How does a protein get a grip on a surface made largely of nonpolar side chains, small polar ones and exposed backbone? That is the problem posed by this site on a DUF4280 domain-containing protein from Pseudomonadota, where short strands lie among loops with little charge to pair with. Our binder is a nanobody. Every structure here is modelled, and each verdict on binding comes from a prediction about the interface, with no measurement behind it.

The target is MSTLVTTGAMIMCAAGSAPVPFTAIGQIFLGAGMAGNISSVIPMVDIPTFGSCTILAAETLGVDTVCVPAPAGTWIPGVPTVLMGEMCALDQTSILMCSIGGAITVQFPGQISAIAAA

The starting nanobody is QVQLQESGGGLVQPGGSLRLSCAASGFTGKLRLMGWFRQAPGKEREFVAASSLGSGATNYADSVKGRFTISTDNAKNTVYLQMNSLNSGDTAVYYCAAVIAEYYYDDYYKVLQYWGQGTQVTVSS

Numbering runs sequentially along each chain, without an antibody scheme. All mutations are in the binder, and each step is compared with the best design so far, the parent sequence.

We begin with p.Arg32Leu in CDR1, where the arginine lies against target Thr93 and Ile95. The variant ranks far worse, and no reliable binding pose emerges. Leucine could suit the isoleucine, so the missing ingredient may be arginine's reach or its polar tip.

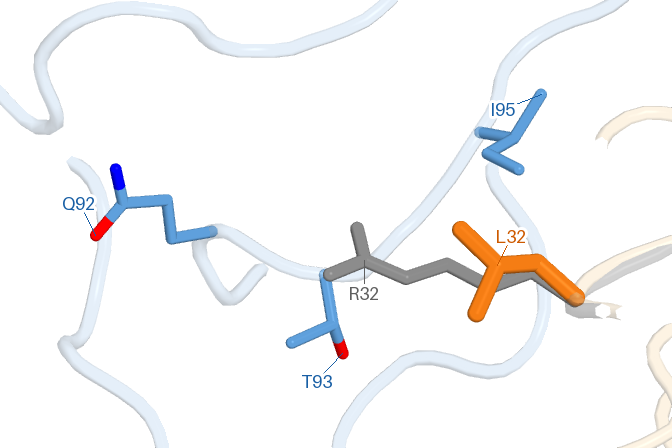
Here is p.Arg32Leu overlaid on the parent's pose near target Gln92, Thr93 and Ile95, with the old side chain gray, the new one orange and target residues blue. The close-ups each come from a single predicted structure, whose polar contacts are dashed; a bond that most other predictions lack is treated as absent in the text.

Step two is p.Gln113Met in CDR3. The glutamine hydrogen-bonds to the backbone of target Gly101 and Ala103 and rests against Gly102 and Ala103. This ranks better and becomes the parent sequence. Methionine meets target Met97 and Gly101, and the pose shifts: binder Arg32 gains a hydrogen bond to the Thr93 backbone, while binder Phe47 loses its backbone bond to target Ser99. Covering nonpolar surface with a flexible side chain seems to be worth more than the bonds given up.

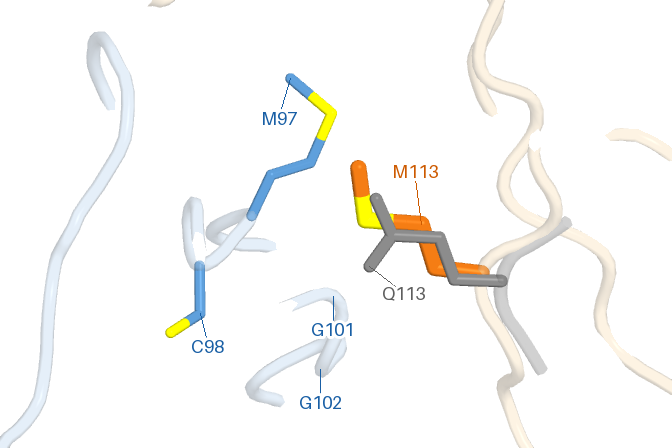
The p.Gln113Met mutation is shown in the new pose, beside target Met97, Cys98, Gly101 and Gly102.

Next, p.Met113Lys replaces that methionine, with its contacts to target Met97 and Gly101. The ranking is far worse, and the model cannot place the binder with confidence. Lysine is similarly long and flexible, but probably brings a charge where nothing can compensate for it.

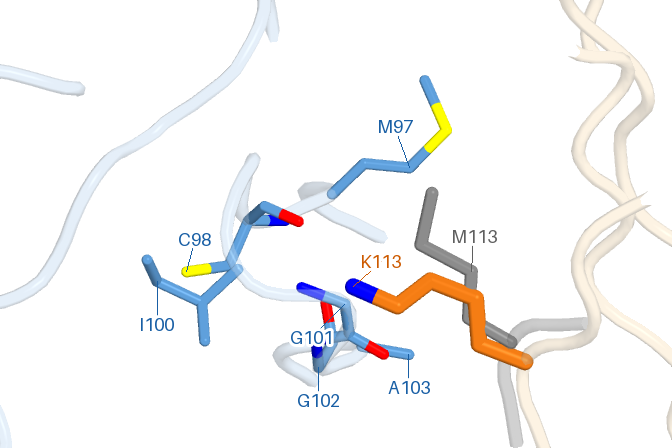
An overlay of p.Met113Lys on the parent's pose includes target Met97, Cys98 and Ile100 through Ala103.

In CDR2, p.Ser52Pro changes a serine that only grazes target Ile76 and Pro77. It ranks far worse, with no dependable pose. Such light contacts explain little; proline may distort the backbone leading into the loop.

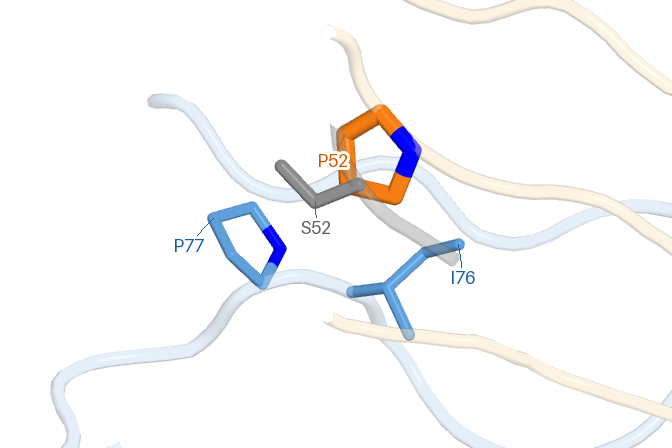
This view shows p.Ser52Pro beside target Ile76 and Pro77.

Step five combines p.Arg32His/p.Ala57Leu/p.Val99Tyr/p.Val111Glu. On the target, the arginine engages the Thr93 backbone and Ile95, the alanine touches Pro77, Val99 meets Ile95 and Met97, and Val111 meets Thr105. Together they rank far worse and yield no convincing complex. Crowding or the loss of arginine could be responsible, but we cannot separate the causes.

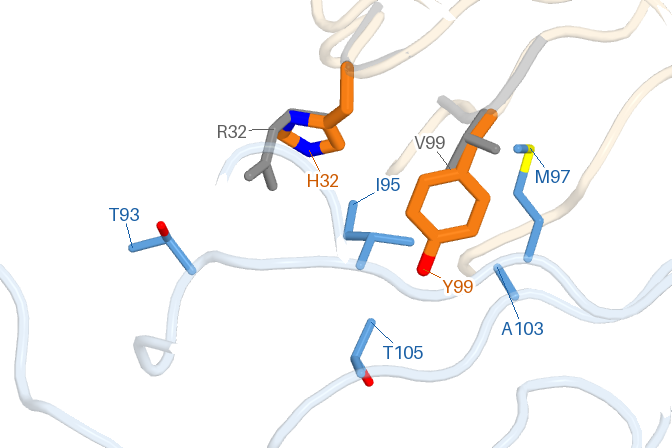
The p.Val99Tyr and p.Arg32His mutations are overlaid near target Thr93, Ile95, Met97, Ala103 and Thr105.

Now take p.Leu53Ala/p.Ala57Val/p.Tyr109Ser/p.Leu112Thr. Binder Ala57 touches target Pro77, Leu112 brushes target Ala14, and the other two make no lasting contact in the current pose. The set ranks better, so all four join Met113 in the parent sequence. Of the new residues, only Val57 holds a steady contact, again with Pro77. Elsewhere, binder Val99 gains target Ala103, and binder Tyr108 gains target Gln92. A snugger fit against the proline or a resettled CDR3 might help, though no single mutation can take the credit.

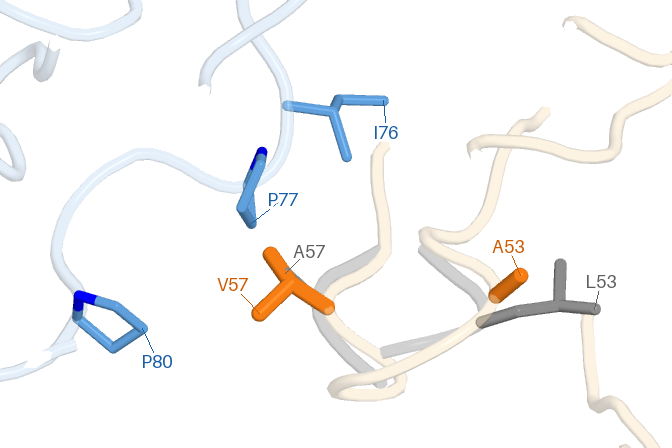
Here p.Ala57Val and p.Leu53Ala appear with target Ile76, Pro77 and Pro80.

With p.Val111Ile, we lengthen a CDR3 side chain resting on target Thr105. The ranking hardly moves, and valine stays. Isoleucine keeps that contact, while binder Tyr108 loses target Gln92. The extra carbon apparently finds nothing useful to cover.

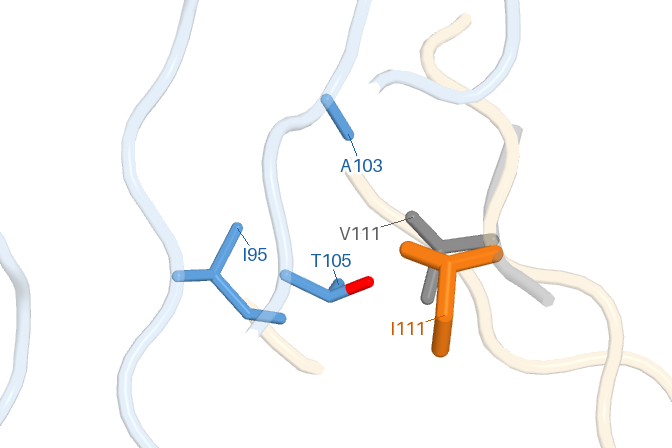
Target Ile95, Ala103 and Thr105 surround p.Val111Ile.

Step eight is p.Leu33His/p.Val57Leu/p.Asp107Gly/p.Met113Leu. Binder Leu33 sits against target Ile76, Ile95 and Met97, and Val57 against Pro77. Asp107 skims target Thr93, while Met113 now covers Met97, Gly101 and Gly102. This variant ranks far worse, without a credible pose. A polar histidine in so greasy a patch is one suspect among the four changes.

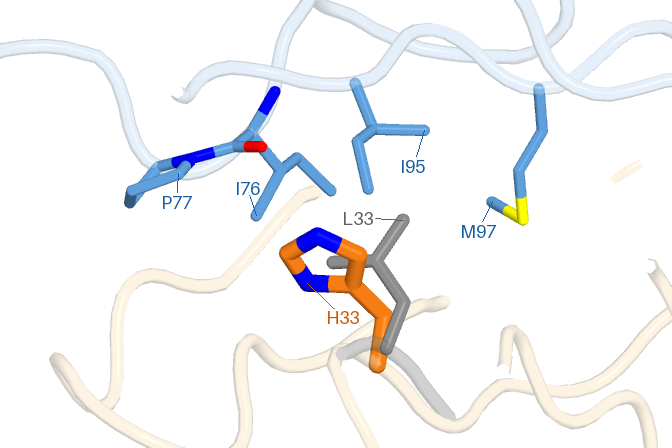
The overlay places p.Leu33His among target Ile76, Pro77, Ile95 and Met97.

Then comes p.Val57Lys alone, at the contact with target Pro77. Its rank is far worse, and the pose becomes uncertain. A long, charged chain is probably a poor substitute for a compact partner to the proline ring.

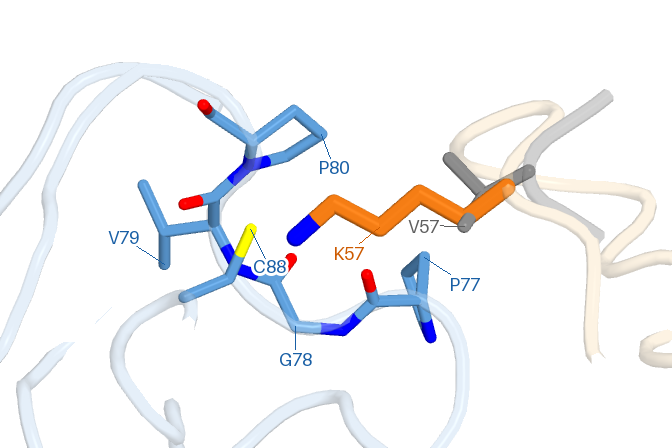
An overlay shows p.Val57Lys near target Pro77, Gly78, Val79, Pro80 and Cys88.

In p.Ala53Leu/p.Gly54Arg/p.Val57Ser/p.Met113Lys, the first two positions have no steady target contact, the valine meets Pro77, and the methionine covers Met97 and the neighboring glycines. The combination ranks far worse and gives no trustworthy pose. Lysine at 113 was damaging alone and may be enough to explain this.

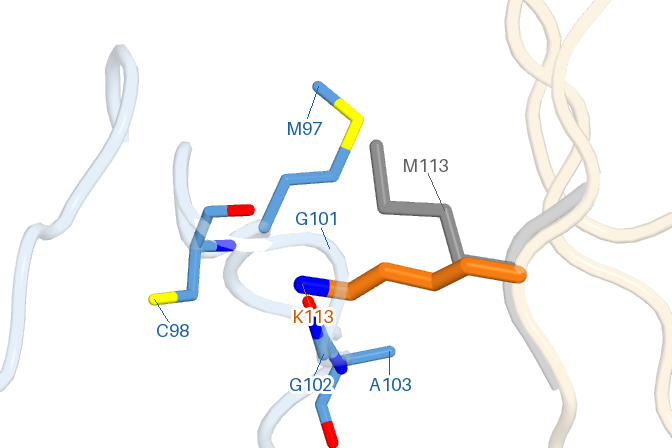
Here p.Met113Lys is overlaid beside target Met97, Cys98, Gly101, Gly102 and Ala103.

Step eleven brings p.Ser51Leu/p.Asp107Tyr/p.Tyr108Ile/p.Val111Glu. The serine has no stable contact, the aspartate skims target Thr93, the tyrosine leans on Gln92 and Thr93, and the valine on Thr105. It ranks about level with the parent sequence, which we keep. Glu111 still meets Thr105, while the other new residues make no steady contact. So the Tyr108 contacts look dispensable, and position 111 can accept a charge, at least in this company.

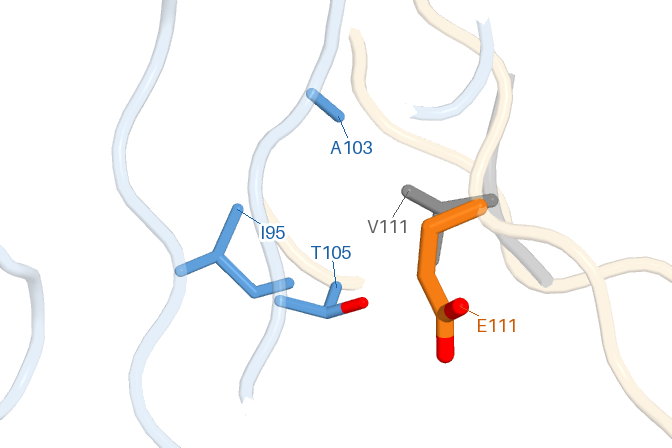
The p.Val111Glu mutation is drawn with target Ile95, Ala103 and Thr105.

What about p.Leu33Ser, at the leucine nestled against target Ile76, Ile95 and Met97? Far worse is the ranking, with no reliable placement of the binder. Small, polar serine would leave that patch poorly covered, which suggests that the leucine is an anchor.

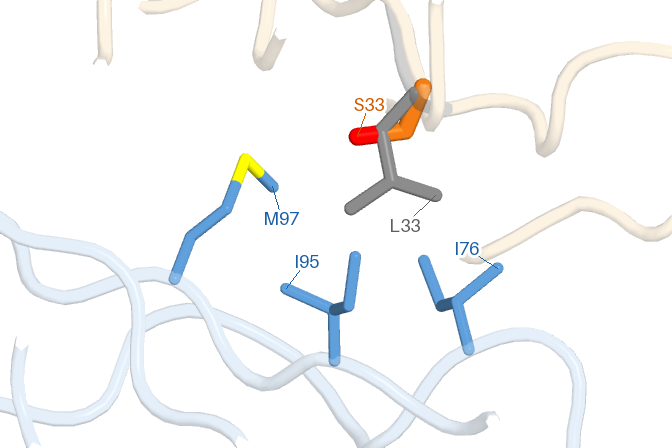
Target Ile76, Ile95 and Met97 frame an overlay of p.Leu33Ser.

We move to p.Leu33Ser/p.Val57Arg/p.Tyr104Asp/p.Val111Tyr. The leucine covers that same patch, the valines touch target Pro77 and Thr105 respectively, and Tyr104 has no lasting contact. This ranks far worse, and no clear pose forms. Ser33 could account for it alone, so we learn little about the others.

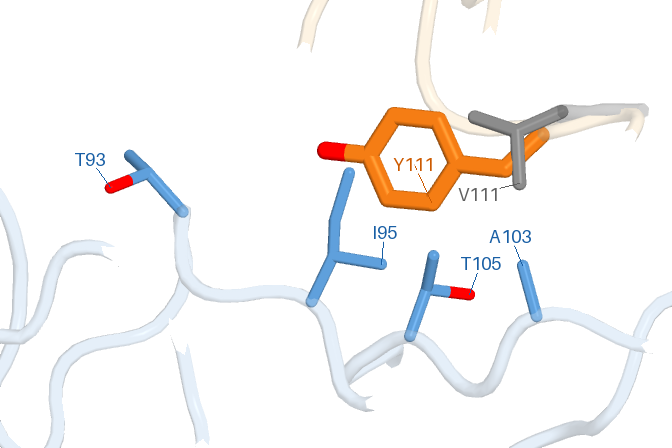
This overlay shows p.Val111Tyr with target Thr93, Ile95, Ala103 and Thr105.

Step fourteen is p.Val57Arg/p.Ser109Tyr/p.Val111Pro/p.Met113Gln. The valines again start on target Pro77 and Thr105, the serine has no steady partner, and the methionine covers Met97, Gly101 and Gly102. The result ranks far worse. Yet Arg57 touches target Ile76 and Pro77 and bonds to the latter's backbone, Pro111 keeps Thr105, and Gln113 recovers its backbone bonds to Gly101 and Ala103. However, position 113 loses Met97, binder Arg32 loses its hydrogen bond, and binder Glu44 approaches the like-charged target Glu59. Any of these might outweigh the added bonds.

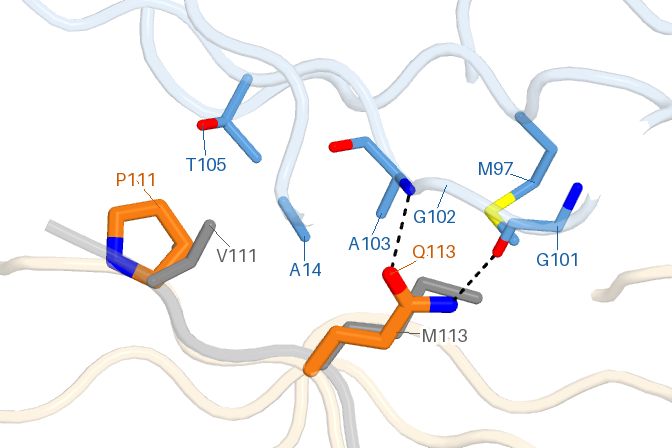
In the new pose, p.Met113Gln and p.Val111Pro appear with target Ala14, Met97, Gly101 through Ala103, and Thr105.

Back in CDR2, p.Asn59Ser shortens a residue that bonds to the backbone of target Thr74 and touches Thr74 and Ile76. The ranking is essentially unchanged, and asparagine is retained. Serine preserves the backbone bond and the Ile76 contact and also bonds to the threonine side chain, so either small polar residue seems to serve.

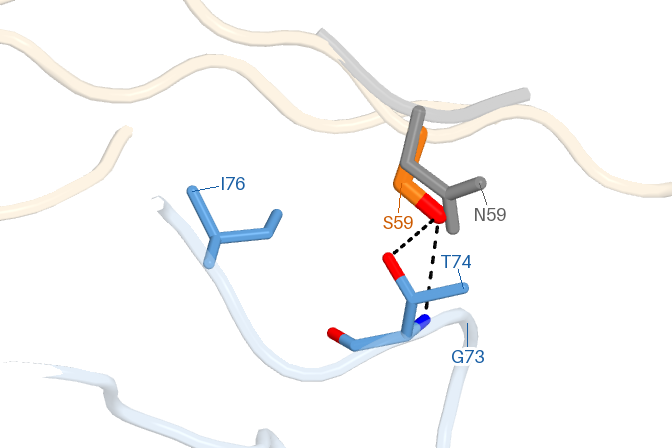
The p.Asn59Ser mutation sits beside target Gly73, Thr74 and Ile76.

With p.Ser52Tyr, we return to the serine at the fringe of target Ile76 and Pro77. The design ranks far worse. Tyrosine does reach Ile76, Pro77 and Ile95 and bonds to the Thr93 backbone, and binder Arg45 forms a salt bridge with target Glu59. But binder Phe37, Phe47 and Asn59 lose contacts with target Ala72, Gly73 and Thr74, respectively. The ring may push the binder off that loop; like proline, it suggests a position with little freedom.

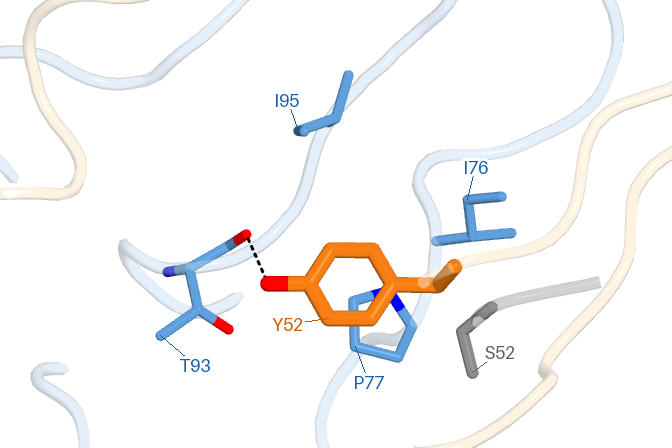
Here is p.Ser52Tyr among target Ile76, Pro77, Thr93 and Ile95.

Step seventeen makes p.Asn59Arg/p.Asp107Asn/p.Tyr108His/p.Val111Ser. On the target, the asparagine engages Thr74 and Ile76, the aspartate grazes Thr93, the tyrosine meets Gln92 and Thr93, and the valine meets Thr105. It ranks far worse, leaving no confident model of the complex. Since the three CDR3 positions tolerated other changes, bulky Arg59 is a plausible, unproven cause.

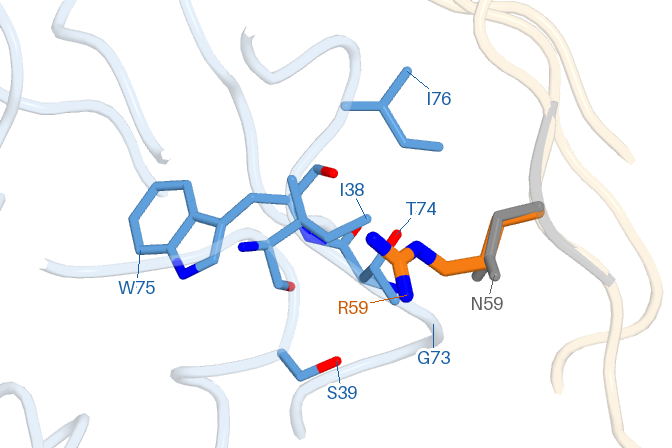
An overlay sets p.Asn59Arg against target Ile38, Ser39 and Gly73 through Ile76.

Consider p.Ser51Asn/p.Ser55Arg/p.Val57Phe/p.Asp107Leu. Binder Ser51 has no steady contact, Ser55 brushes target Pro77, Val57 rests on it, and Asp107 skims target Thr93. This set ranks far worse. Arg55 now lies on Pro77, and Phe57 spreads over target Ile38, Ile76 and Pro77, but binder Asn59, Val99 and Tyr108 lose Ile76, Ala103 and Gln92, respectively. Extra bulk in CDR2 may unseat the rest of the interface.

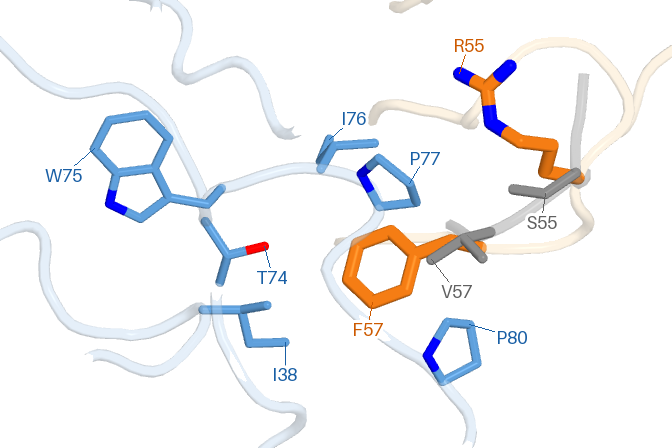
The p.Val57Phe and p.Ser55Arg mutations are shown with target Ile38, Thr74 through Pro77, and Pro80.

The best design overall is therefore the one from step six, carrying p.Leu53Ala/p.Ala57Val/p.Tyr109Ser/p.Leu112Thr/p.Gln113Met. It ranks far better than the start, and its predicted interface is moderately confident.

Its sequence is QVQLQESGGGLVQPGGSLRLSCAASGFTGKLRLMGWFRQAPGKEREFVAASSAGSGVTNYADSVKGRFTISTDNAKNTVYLQMNSLNSGDTAVYYCAAVIAEYYYDDYSKVTMYWGQGTQVTVSS

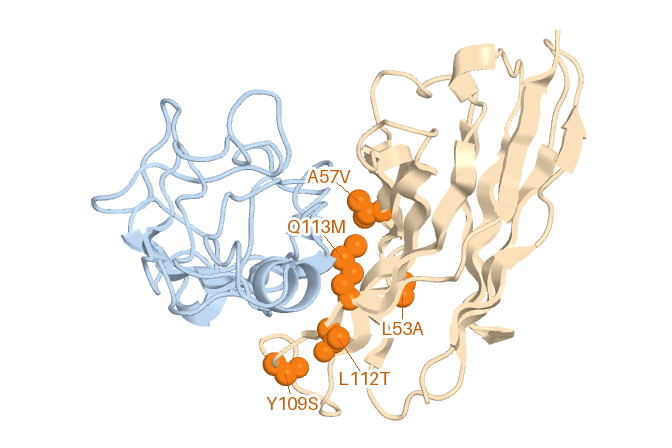
The final complex has the target in pale blue, the binder in pale orange and the side chains that differ from the start as orange spheres.

So what does this target want? The predictions favor nonpolar coverage of its Ile76, Ile95 and Met97, supplied by binder Leu33 and supported by Val99 and Met113. Binder framework residues Phe37, Phe47 and Trp115 complete that surface, although they are never varied here. Around it, the models favor Arg32 reaching the target's Thr93 backbone, a compact nonpolar residue at 57 against target Pro77, serine at 52, and asparagine or serine at 59 bonding to target Thr74. Binder positions 107, 108 and 111 appear more forgiving.

The predictions argue against leucine at 32, serine at 33, lysine at 57 or 113, and proline or tyrosine at 52. They also counsel against adding bulk to CDR2 simply to gain contacts, since the fit of the whole interface appears to matter more.